User: An arginine on one of the target's helices sits in the middle of this site, right beside a glutamate. The target is a sulfurtransferase from Gammaproteobacteria, or possibly one domain of it, and the binder is a nanobody.

Target sequence: MVLGIHDDDETKAFHDWTEAQAEALAQKMGLSLSDAHWQVIKFLRVQFENTGPSSRAHEVAEGLEERFAAEGGLKYLYRLFPGGPVTQGCQLAGVPVPPDSTNPSFGSVA

Starting nanobody: QVQLVESGGGLVQAGGSLRLSCAASGSTSSIDTMGWYRQAPGKQRELVAAINSGGRINYADSVKGRFTLSRDNAKNTVYLQMNSLKPEDTAVYYCNVTIYRSYWGQGTQVTVSS

The predicted pose of the binder on its target:
Amino acid sequence: MVLGIHDDDETKAFHDWTEAQAEALAQKMGLSLSDAHWQVIKFLRVQFENTGPSSRAHEVAEGLEERFAAEGGLKYLYRLFPGGPVTQGCQLAGVPVPPDSTNPSFGSVA
Amino acid sequence: QVQLVESGGGLVQAGGSLRLSCAASGSTSSIDTMGWYRQAPGKQRELVAAINSGGRINYADSVKGRFTLSRDNAKNTVYLQMNSLKPEDTAVYYCNVTIYRSYWGQGTQVTVSS
Repeated sequence: MVLGIHDDDETKAFHDWTEAQAEALAQKMGLSLSDAHWQVIKFLRVQFENTGPSSRAHEVAEGLEERFAAEGGLKYLYRLFPGGPVTQGCQLAGVPVPPDSTNPSFGSVA
Repeated sequence: QVQLVESGGGLVQAGGSLRLSCAASGSTSSIDTMGWYRQAPGKQRELVAAINSGGRINYADSVKGRFTLSRDNAKNTVYLQMNSLKPEDTAVYYCNVTIYRSYWGQGTQVTVSS
């Protein structure tokens, strides 16, 4: 094993993730996960698996908007995830939340 | 990898019609969404129409009733029938597909003369 910076925490969280954990977290958020929610969660998981984490909330939001354009894009996504599709989606998907999704700029509210 | 080939653009007079095609090839079995975006000079890219794997279609308000999106699943091809064209429809039209990220065509120019 090469010693150095480990990215194991994000990789371990991704691999240890279960649908039961996501459902438990969703209940704490006040969400009941429908098939539509699961499509978003699974898209984010497949995206992370294939392209890795995004450092920008805008990049995640743009990808989601394009993927779900037929369903109504960002408006549709906020109906599913009222607390924010990037923040809530990534939390439920067990993938890293982009740092600027919960604090988009120092001292600013998104 | 997915490759996209757009065709069907060109010059048309206002009130006329064009039909755009976008054929997807490569690893197409996992395509979630296919559609068309457009970008006029000096403007941001905007959605025109998109269809998901289940056949649900969403249109931009500015094109509803004039444009029709359809898909041939056997050929992995989407078509955009554009009727009652207006000069404000002038743009480069881009095909877009998603799997785990977006894939874009190189664009086809549509010019609508008044």

How do the two meet?

Reply: Every structure and outcome here is computed, so the rankings reflect predictions and not measured affinity. Numbering runs sequentially along each chain, without an antibody scheme.

The arginine is the target's Arg67, and the binder's CDR1 lies against it. CDR2 covers the target's Ala69, Ala70 and Glu71, while CDR3 reaches from the target's Glu66 to the stretch between Val46 and Thr51. Each variant is compared with the reference, the best design so far.

User: What happens with D32S and T33K in CDR1?

Reply: This variant ranks far worse and has no reliable pose. The binder's Asp32 forms a salt bridge with the target's Arg67, and Thr33 hydrogen-bonds to that arginine's backbone. Serine gives up the negative charge and lysine brings a positive one, so either swap could be responsible.

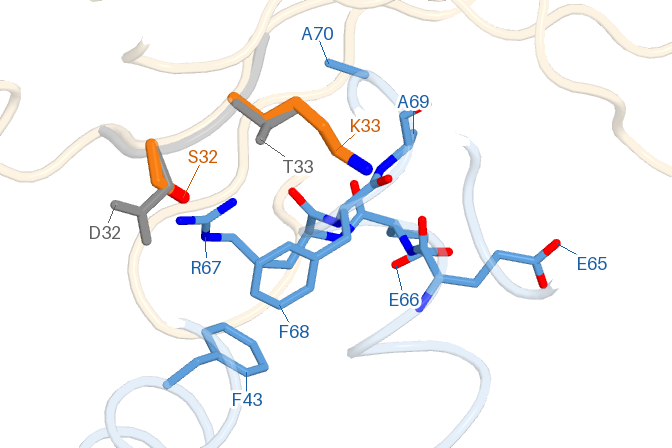
D32S and T33K overlaid on the reference pose near the target's Glu66 and Arg67, with old side chains gray, new ones orange and target residues blue. Throughout, dashed lines are the polar contacts of just the one model drawn; the text counts only contacts that most of the models share.

User: And T33L with I57V?

Reply: It comes out far behind in the prediction, with its placement uncertain. Leucine lacks the hydroxyl that Thr33 can offer the backbone of the target's Arg67. That seems likelier to matter than shortening Ile57 in CDR2, which only grazes the target's Ala70.

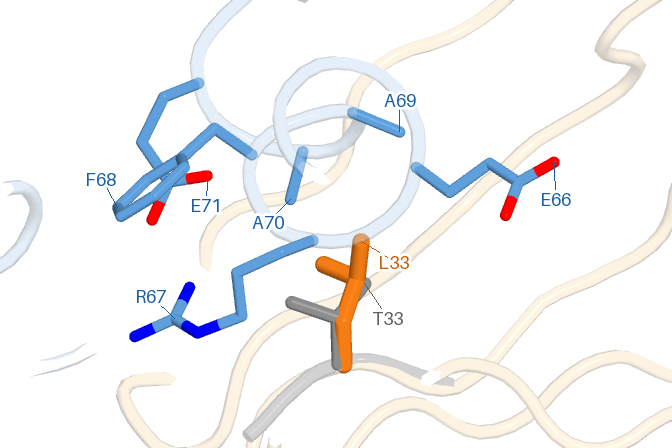
T33L overlaid on the reference pose near the target's Arg67.

User: How about N58D, N96T and T98R?

Reply: The modelled interaction gets much weaker, and no clear pose emerges. Asn58 in CDR2 hydrogen-bonds to the backbone of the target's Ala69, where aspartate could not act as a donor. In CDR3, Thr98 rests on the target's Glu66 and Arg67, so arginine there may crowd them. Asn96 only brushes Glu66.

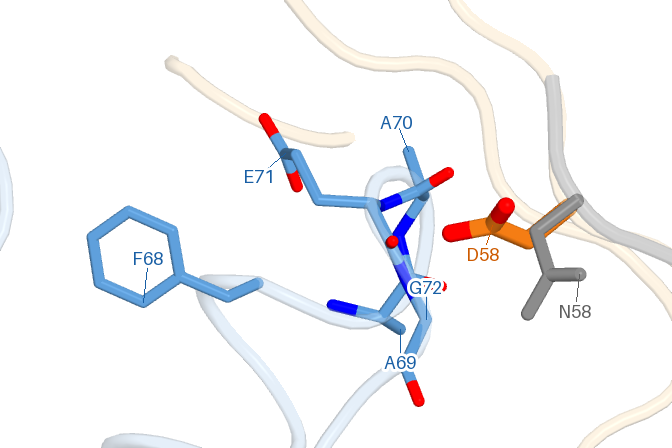
N58D overlaid on the reference pose near the target's Ala69 and Ala70.

User: What do D32W, A50L and Y100T do?

Reply: They rank far worse, leaving the pose unresolved. Tryptophan cannot keep Asp32's salt bridge, and leucine adds bulk where the binder's Ala50 meets the target's Ala69 and Ala70. Threonine is probably too short to cover the target's Val46, Asn50 and Thr51 as Tyr100 in CDR3 does.

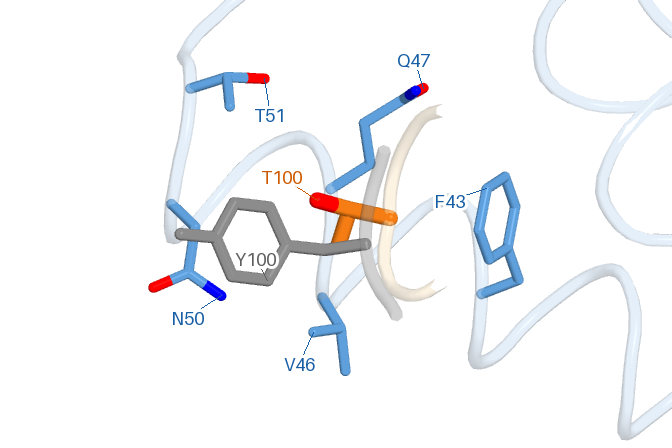
Y100T overlaid on the reference pose near the target's Val46, Asn50 and Thr51.

User: What about I57T with Y100W?

Reply: The pair ranks far better and becomes the reference. Like tyrosine, Trp100 lies against the target's Val46, Asn50 and Thr51 and makes a backbone hydrogen bond to Gln47. Thr57 remains at the fringe of the target's Ala70.

Elsewhere, the binder's Thr98 trades contact with the target's Glu66 for Phe43, and CDR2 loses some packing on Ala70 and Glu71. The larger ring may cover its patch more fully, but the contacts don't clearly explain the gain, and neither swap is tested alone.

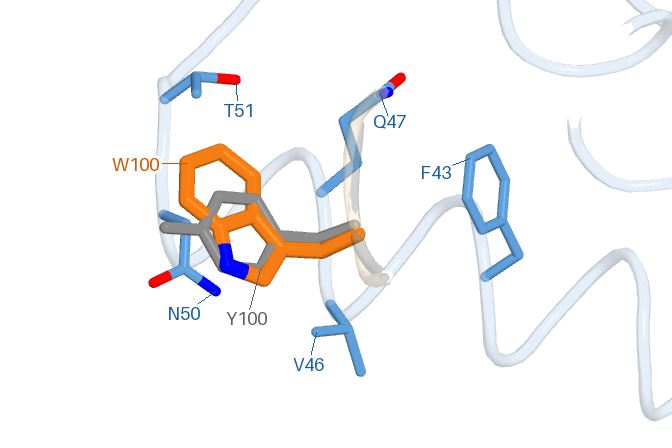
Y100W beside the target's Val46, Gln47, Asn50 and Thr51.

User: How do N52R and S102P fare?

Reply: They fall far behind in the prediction, without a dependable pose. Asn52 in CDR2 sits on the target's Ala70 and hydrogen-bonds to Glu71. Arginine suits that charge but may be too long. Proline cannot reproduce the hydrogen bond from Ser102 in CDR3 to the target's Glu66.

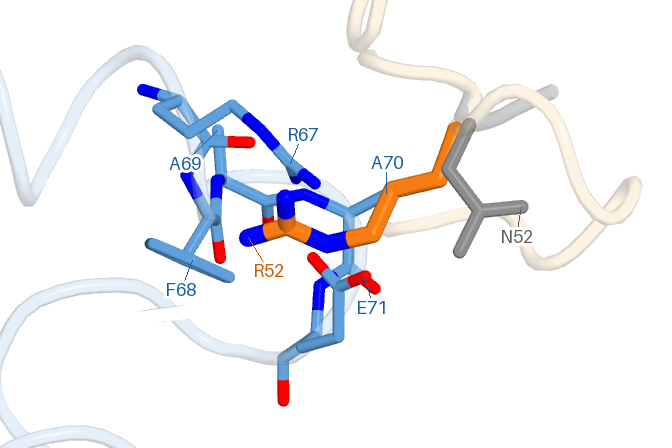
N52R overlaid on the reference pose near the target's Ala70 and Glu71.

User: And T33S with N58K?

Reply: This ranks far worse, and the binder's position is unclear. Serine keeps a hydroxyl but loses the methyl that may help Thr33 nestle against the target's Arg67. Lysine may overshoot the backbone of the target's Ala69, which Asn58 reaches with a short amide.

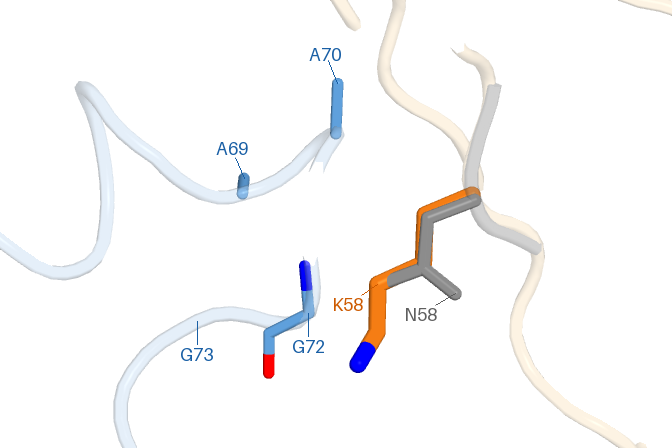
N58K overlaid on the reference pose near the target's Ala69 and Ala70.

User: What comes of A50Y and N58S?

Reply: A much weaker modelled interaction, with no settled pose. Both binder positions face the target's Ala69 and Ala70. Tyrosine may not fit where alanine does, while serine may fall short of Asn58's hydrogen bond.

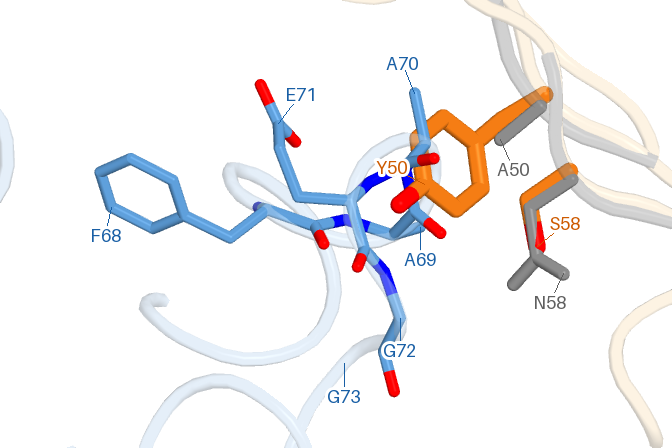
A50Y and N58S overlaid on the reference pose near the target's Ala69 and Ala70.

User: What about T33E and N96K?

Reply: The variant comes out far behind in the prediction and cannot be placed reliably. The charges look complementary: glutamate near the target's Arg67, lysine near its Glu66. But Thr33 bonds to the arginine's backbone, a job that a longer, acidic side chain probably does poorly.

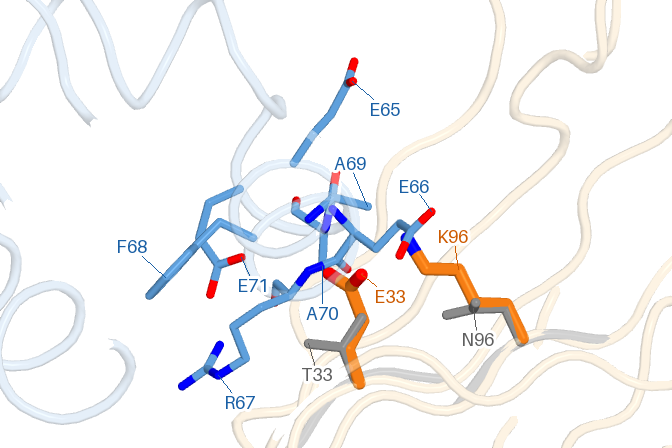
T33E and N96K overlaid on the reference pose near the target's Glu66 and Arg67.

User: And A50L, R56E and W100R together?

Reply: They rank far worse, with the pose in doubt. Leucine again enlarges the binder's Ala50. Arg56 in CDR2 lies along the target's Glu71 and bonds to its backbone, so glutamate there would put like charges together. Arginine also replaces Trp100's broad ring with a flexible, charged chain.

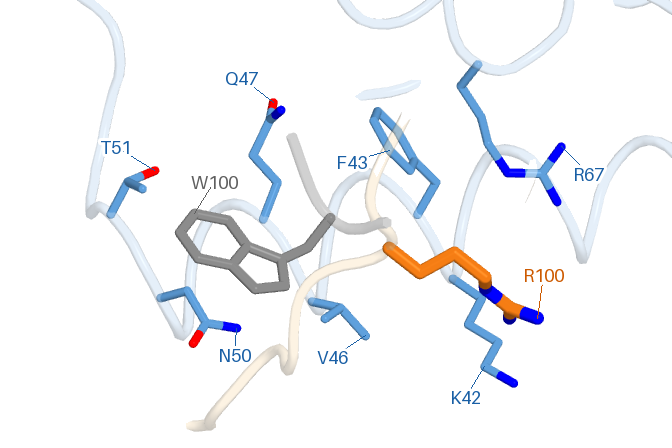
W100R overlaid on the reference pose near the target's Val46, Gln47 and Asn50.

User: How does A50S with T57F do?

Reply: The modelled interaction weakens greatly, and no firm pose appears. Serine puts a polar group against the target's Ala69 and Ala70, while phenylalanine adds a large ring where Thr57 scarcely reaches Ala70. The contacts don't show which matters.

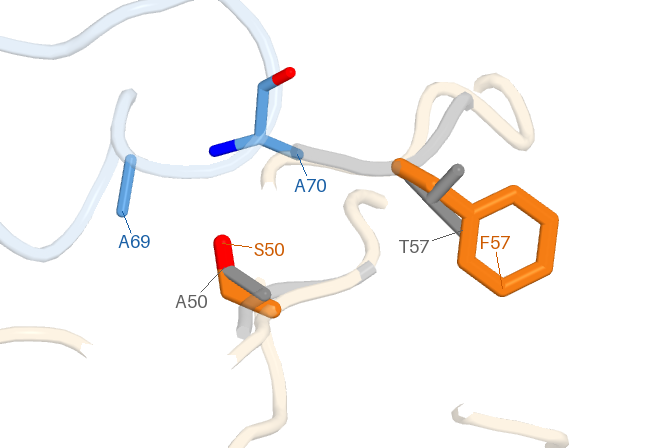
A50S and T57F overlaid on the reference pose near the target's Ala69 and Ala70.

User: What about G54E, T98P and I99D?

Reply: This variant comes out ahead in the prediction and takes over as the reference. Pro98 rests on the target's Glu66 and Arg67, where threonine touched Phe43 and Arg67, and the binder's Thr33 gains another hydrogen bond to Arg67. Asp99 skims the target's Phe43, as isoleucine did, and position 54 in CDR2 still has no lasting contact.

There are losses too. The binder's Trp100 gives up the target's Val46 and its bond to Gln47, and framework Trp104 leaves the target's Glu66. Proline may stiffen CDR3, and the added acids may suit Arg67, but no swap can be credited alone.

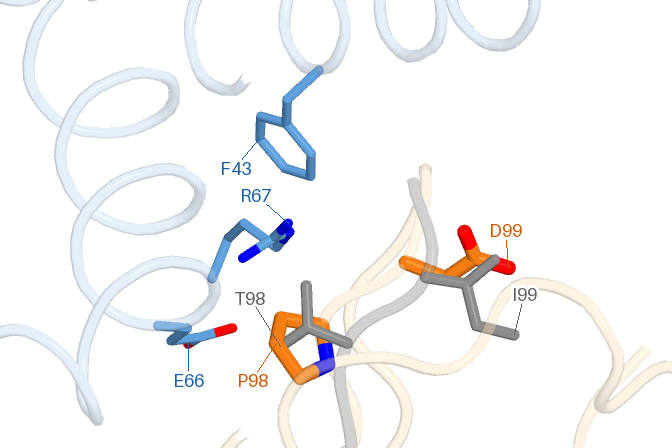
T98P and I99D beside the target's Phe43, Glu66 and Arg67.

User: What do T33D, N58Y and P98H give?

Reply: A variant that ranks far worse and lacks a trustworthy pose. Aspartate cannot donate a hydrogen bond to the backbone of the target's Arg67 as Thr33 can. Tyrosine and histidine may be too bulky for the places where Asn58 meets the target's Ala69 and Pro98 meets its Glu66.

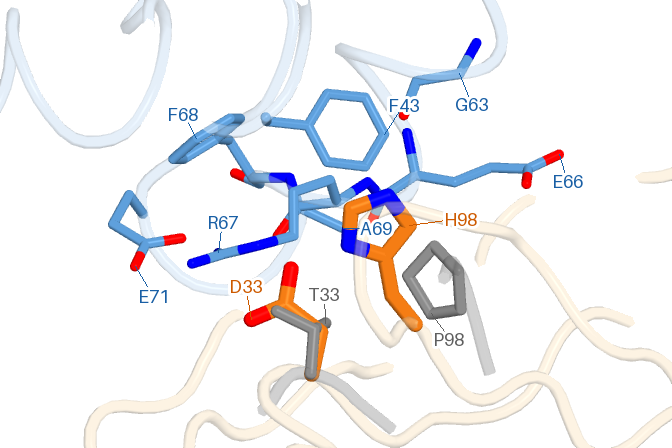
T33D and P98H overlaid on the reference pose near the target's Glu66 and Arg67.

User: And N52T, R56T and P98R?

Reply: In the prediction they land far behind, their placement unresolved. The binder's Asn52 and Arg56 both hydrogen-bond to the target's Glu71, and threonines may not reach it. Removing Arg56's positive charge from near the target's Arg79 could help, but Arg98 would introduce one beside Arg67.

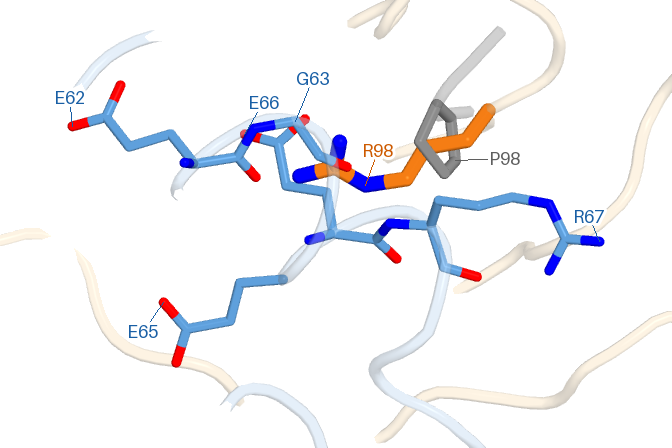
P98R overlaid on the reference pose near the target's Glu66 and Arg67.

User: What happens with D32R and P98G?

Reply: The modelled interaction becomes far weaker, with no convincing pose. Arginine replaces Asp32's attraction to the target's Arg67 with likely repulsion. Glycine removes the proline ring that touches Arg67 and Glu66, and probably loosens CDR3.

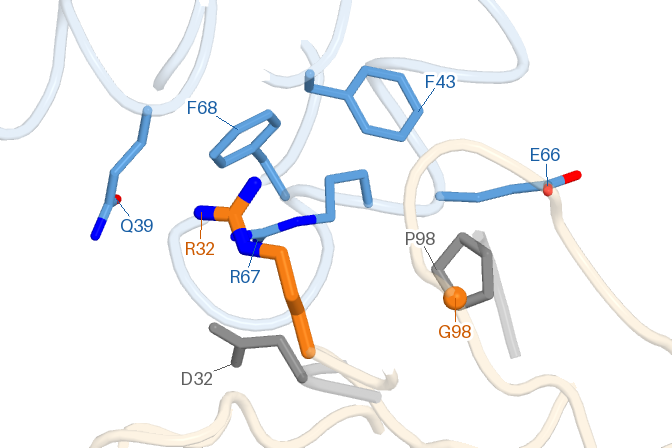
D32R and P98G overlaid on the reference pose near the target's Glu66 and Arg67.

User: How about two aromatics, R56F and N58Y?

Reply: They rank far worse, and the pose is uncertain. The binder's Arg56 and Asn58 bond to the backbone of the target's Glu71 and Ala69, respectively. Rings offer more surface but probably cannot preserve those bonds.

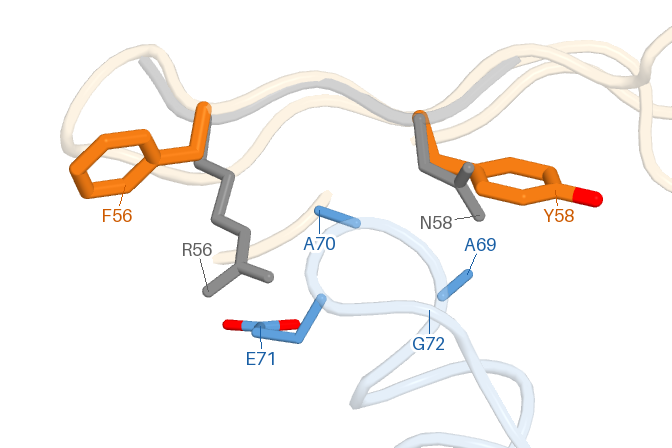
R56F and N58Y overlaid on the reference pose near the target's Ala69, Ala70 and Glu71.

User: And N52S, T57I and P98T?

Reply: This variant comes out behind in the prediction. Ser52 loses asparagine's hydrogen bond to the target's Glu71, Thr98 touches Arg67 but not Glu66, and Ile57 stays marginal. The binder's Thr33 loses its extra bond to Arg67, and Arg56 its bond to Glu71's backbone. Those losses apparently outweigh Trp100 regaining the target's Val46 and Gln47, and Arg56 regaining Ala70.

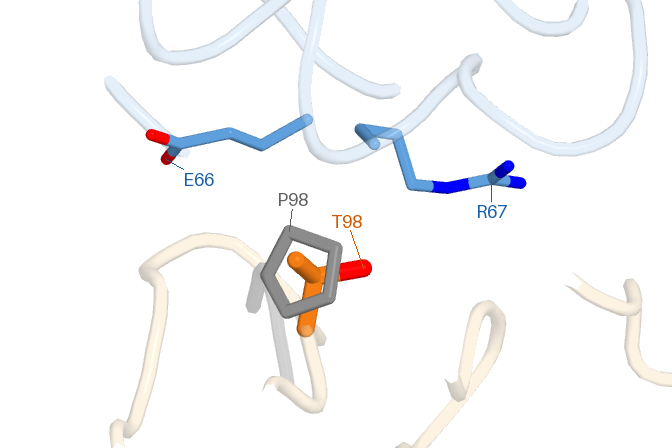
P98T beside the target's Glu66 and Arg67.

User: What about T57I and P98T with D99T?

Reply: That combination ranks far worse. Thr98 again misses the target's Glu66, Ile57 drifts off Ala70, and Thr99 brushes Arg67 instead of Phe43. The binder's Thr33 loses packing and one bond to Arg67, and Arg56 loses its bond to Glu71, though Trp100 recovers Val46. The steeper drop hints that Asp99's charge helps, but the previous variant also differs at position 52.

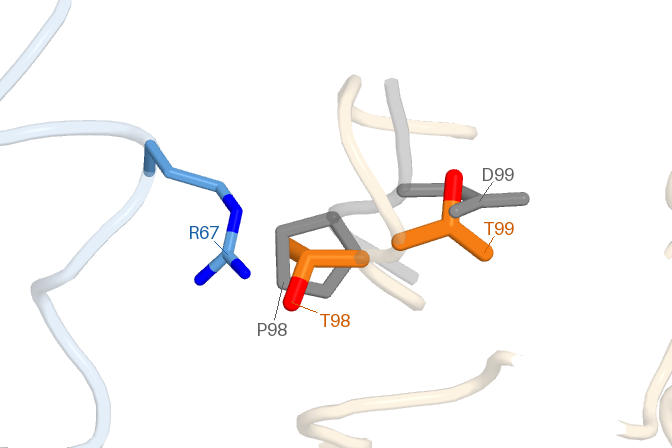
P98T and D99T near the target's Arg67, with the reference overlaid on the new pose.

User: What do D32G and S102N do?

Reply: The modelled interaction gets weaker. Asn102 keeps serine's hydrogen bond to the target's Glu66. Glycine loses Asp32's salt bridge and packing with the target's Arg67, and Thr33 stops packing there too, making D32G the likelier cause.

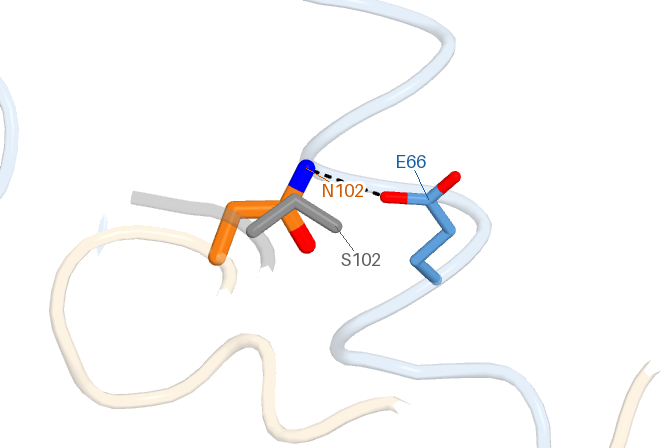
S102N beside the target's Glu66.

User: Which design is best overall?

Reply: The one carrying G54E, I57T, T98P, I99D and Y100W. It ranks far better than the start, and its predicted interface is confident.

Final nanobody: QVQLVESGGGLVQAGGSLRLSCAASGSTSSIDTMGWYRQAPGKQRELVAAINSEGRTNYADSVKGRFTLSRDNAKNTVYLQMNSLKPEDTAVYYCNVPDWRSYWGQGTQVTVSS

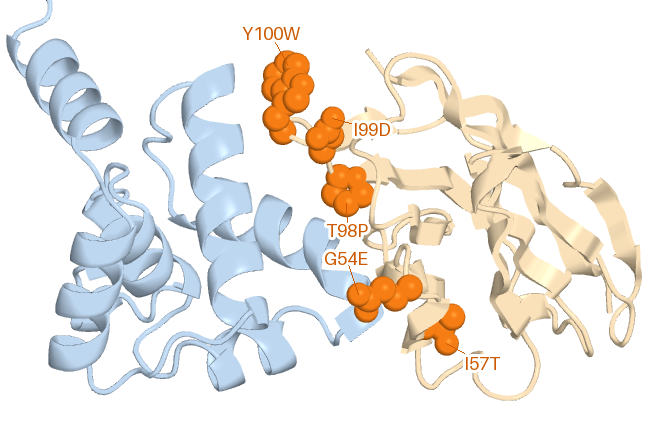
The whole final complex, with the target pale blue, the binder pale orange and side chains that differ from the start as orange spheres.

User: So what does this target want from a binder?

Reply: Because the swaps come in groups, the preferences at single positions are inferences. Around the target's Arg67, the predictions favor an acid at binder position 32, threonine at 33 and a compact proline at 98, perhaps helped by aspartate at 99. The target's Glu66 takes a hydrogen bond from a small polar residue at 102.

Against the target's Ala69 and Ala70, they favor nonpolar contact from the binder's framework Leu47 and small Ala50. The binder's Asn52, Arg56 and Asn58 supply hydrogen bonds to the target's Glu71 and to Ala69's backbone. Over the target's Asn50 and Thr51, they favor a broad aromatic at position 100, tryptophan in the best design.

The predictions count against positive charges facing the target's Arg67, extra bulk at binder positions 33, 50, 58 and 98, and giving up backbone hydrogen bonds for a charge pair that only looks complementary.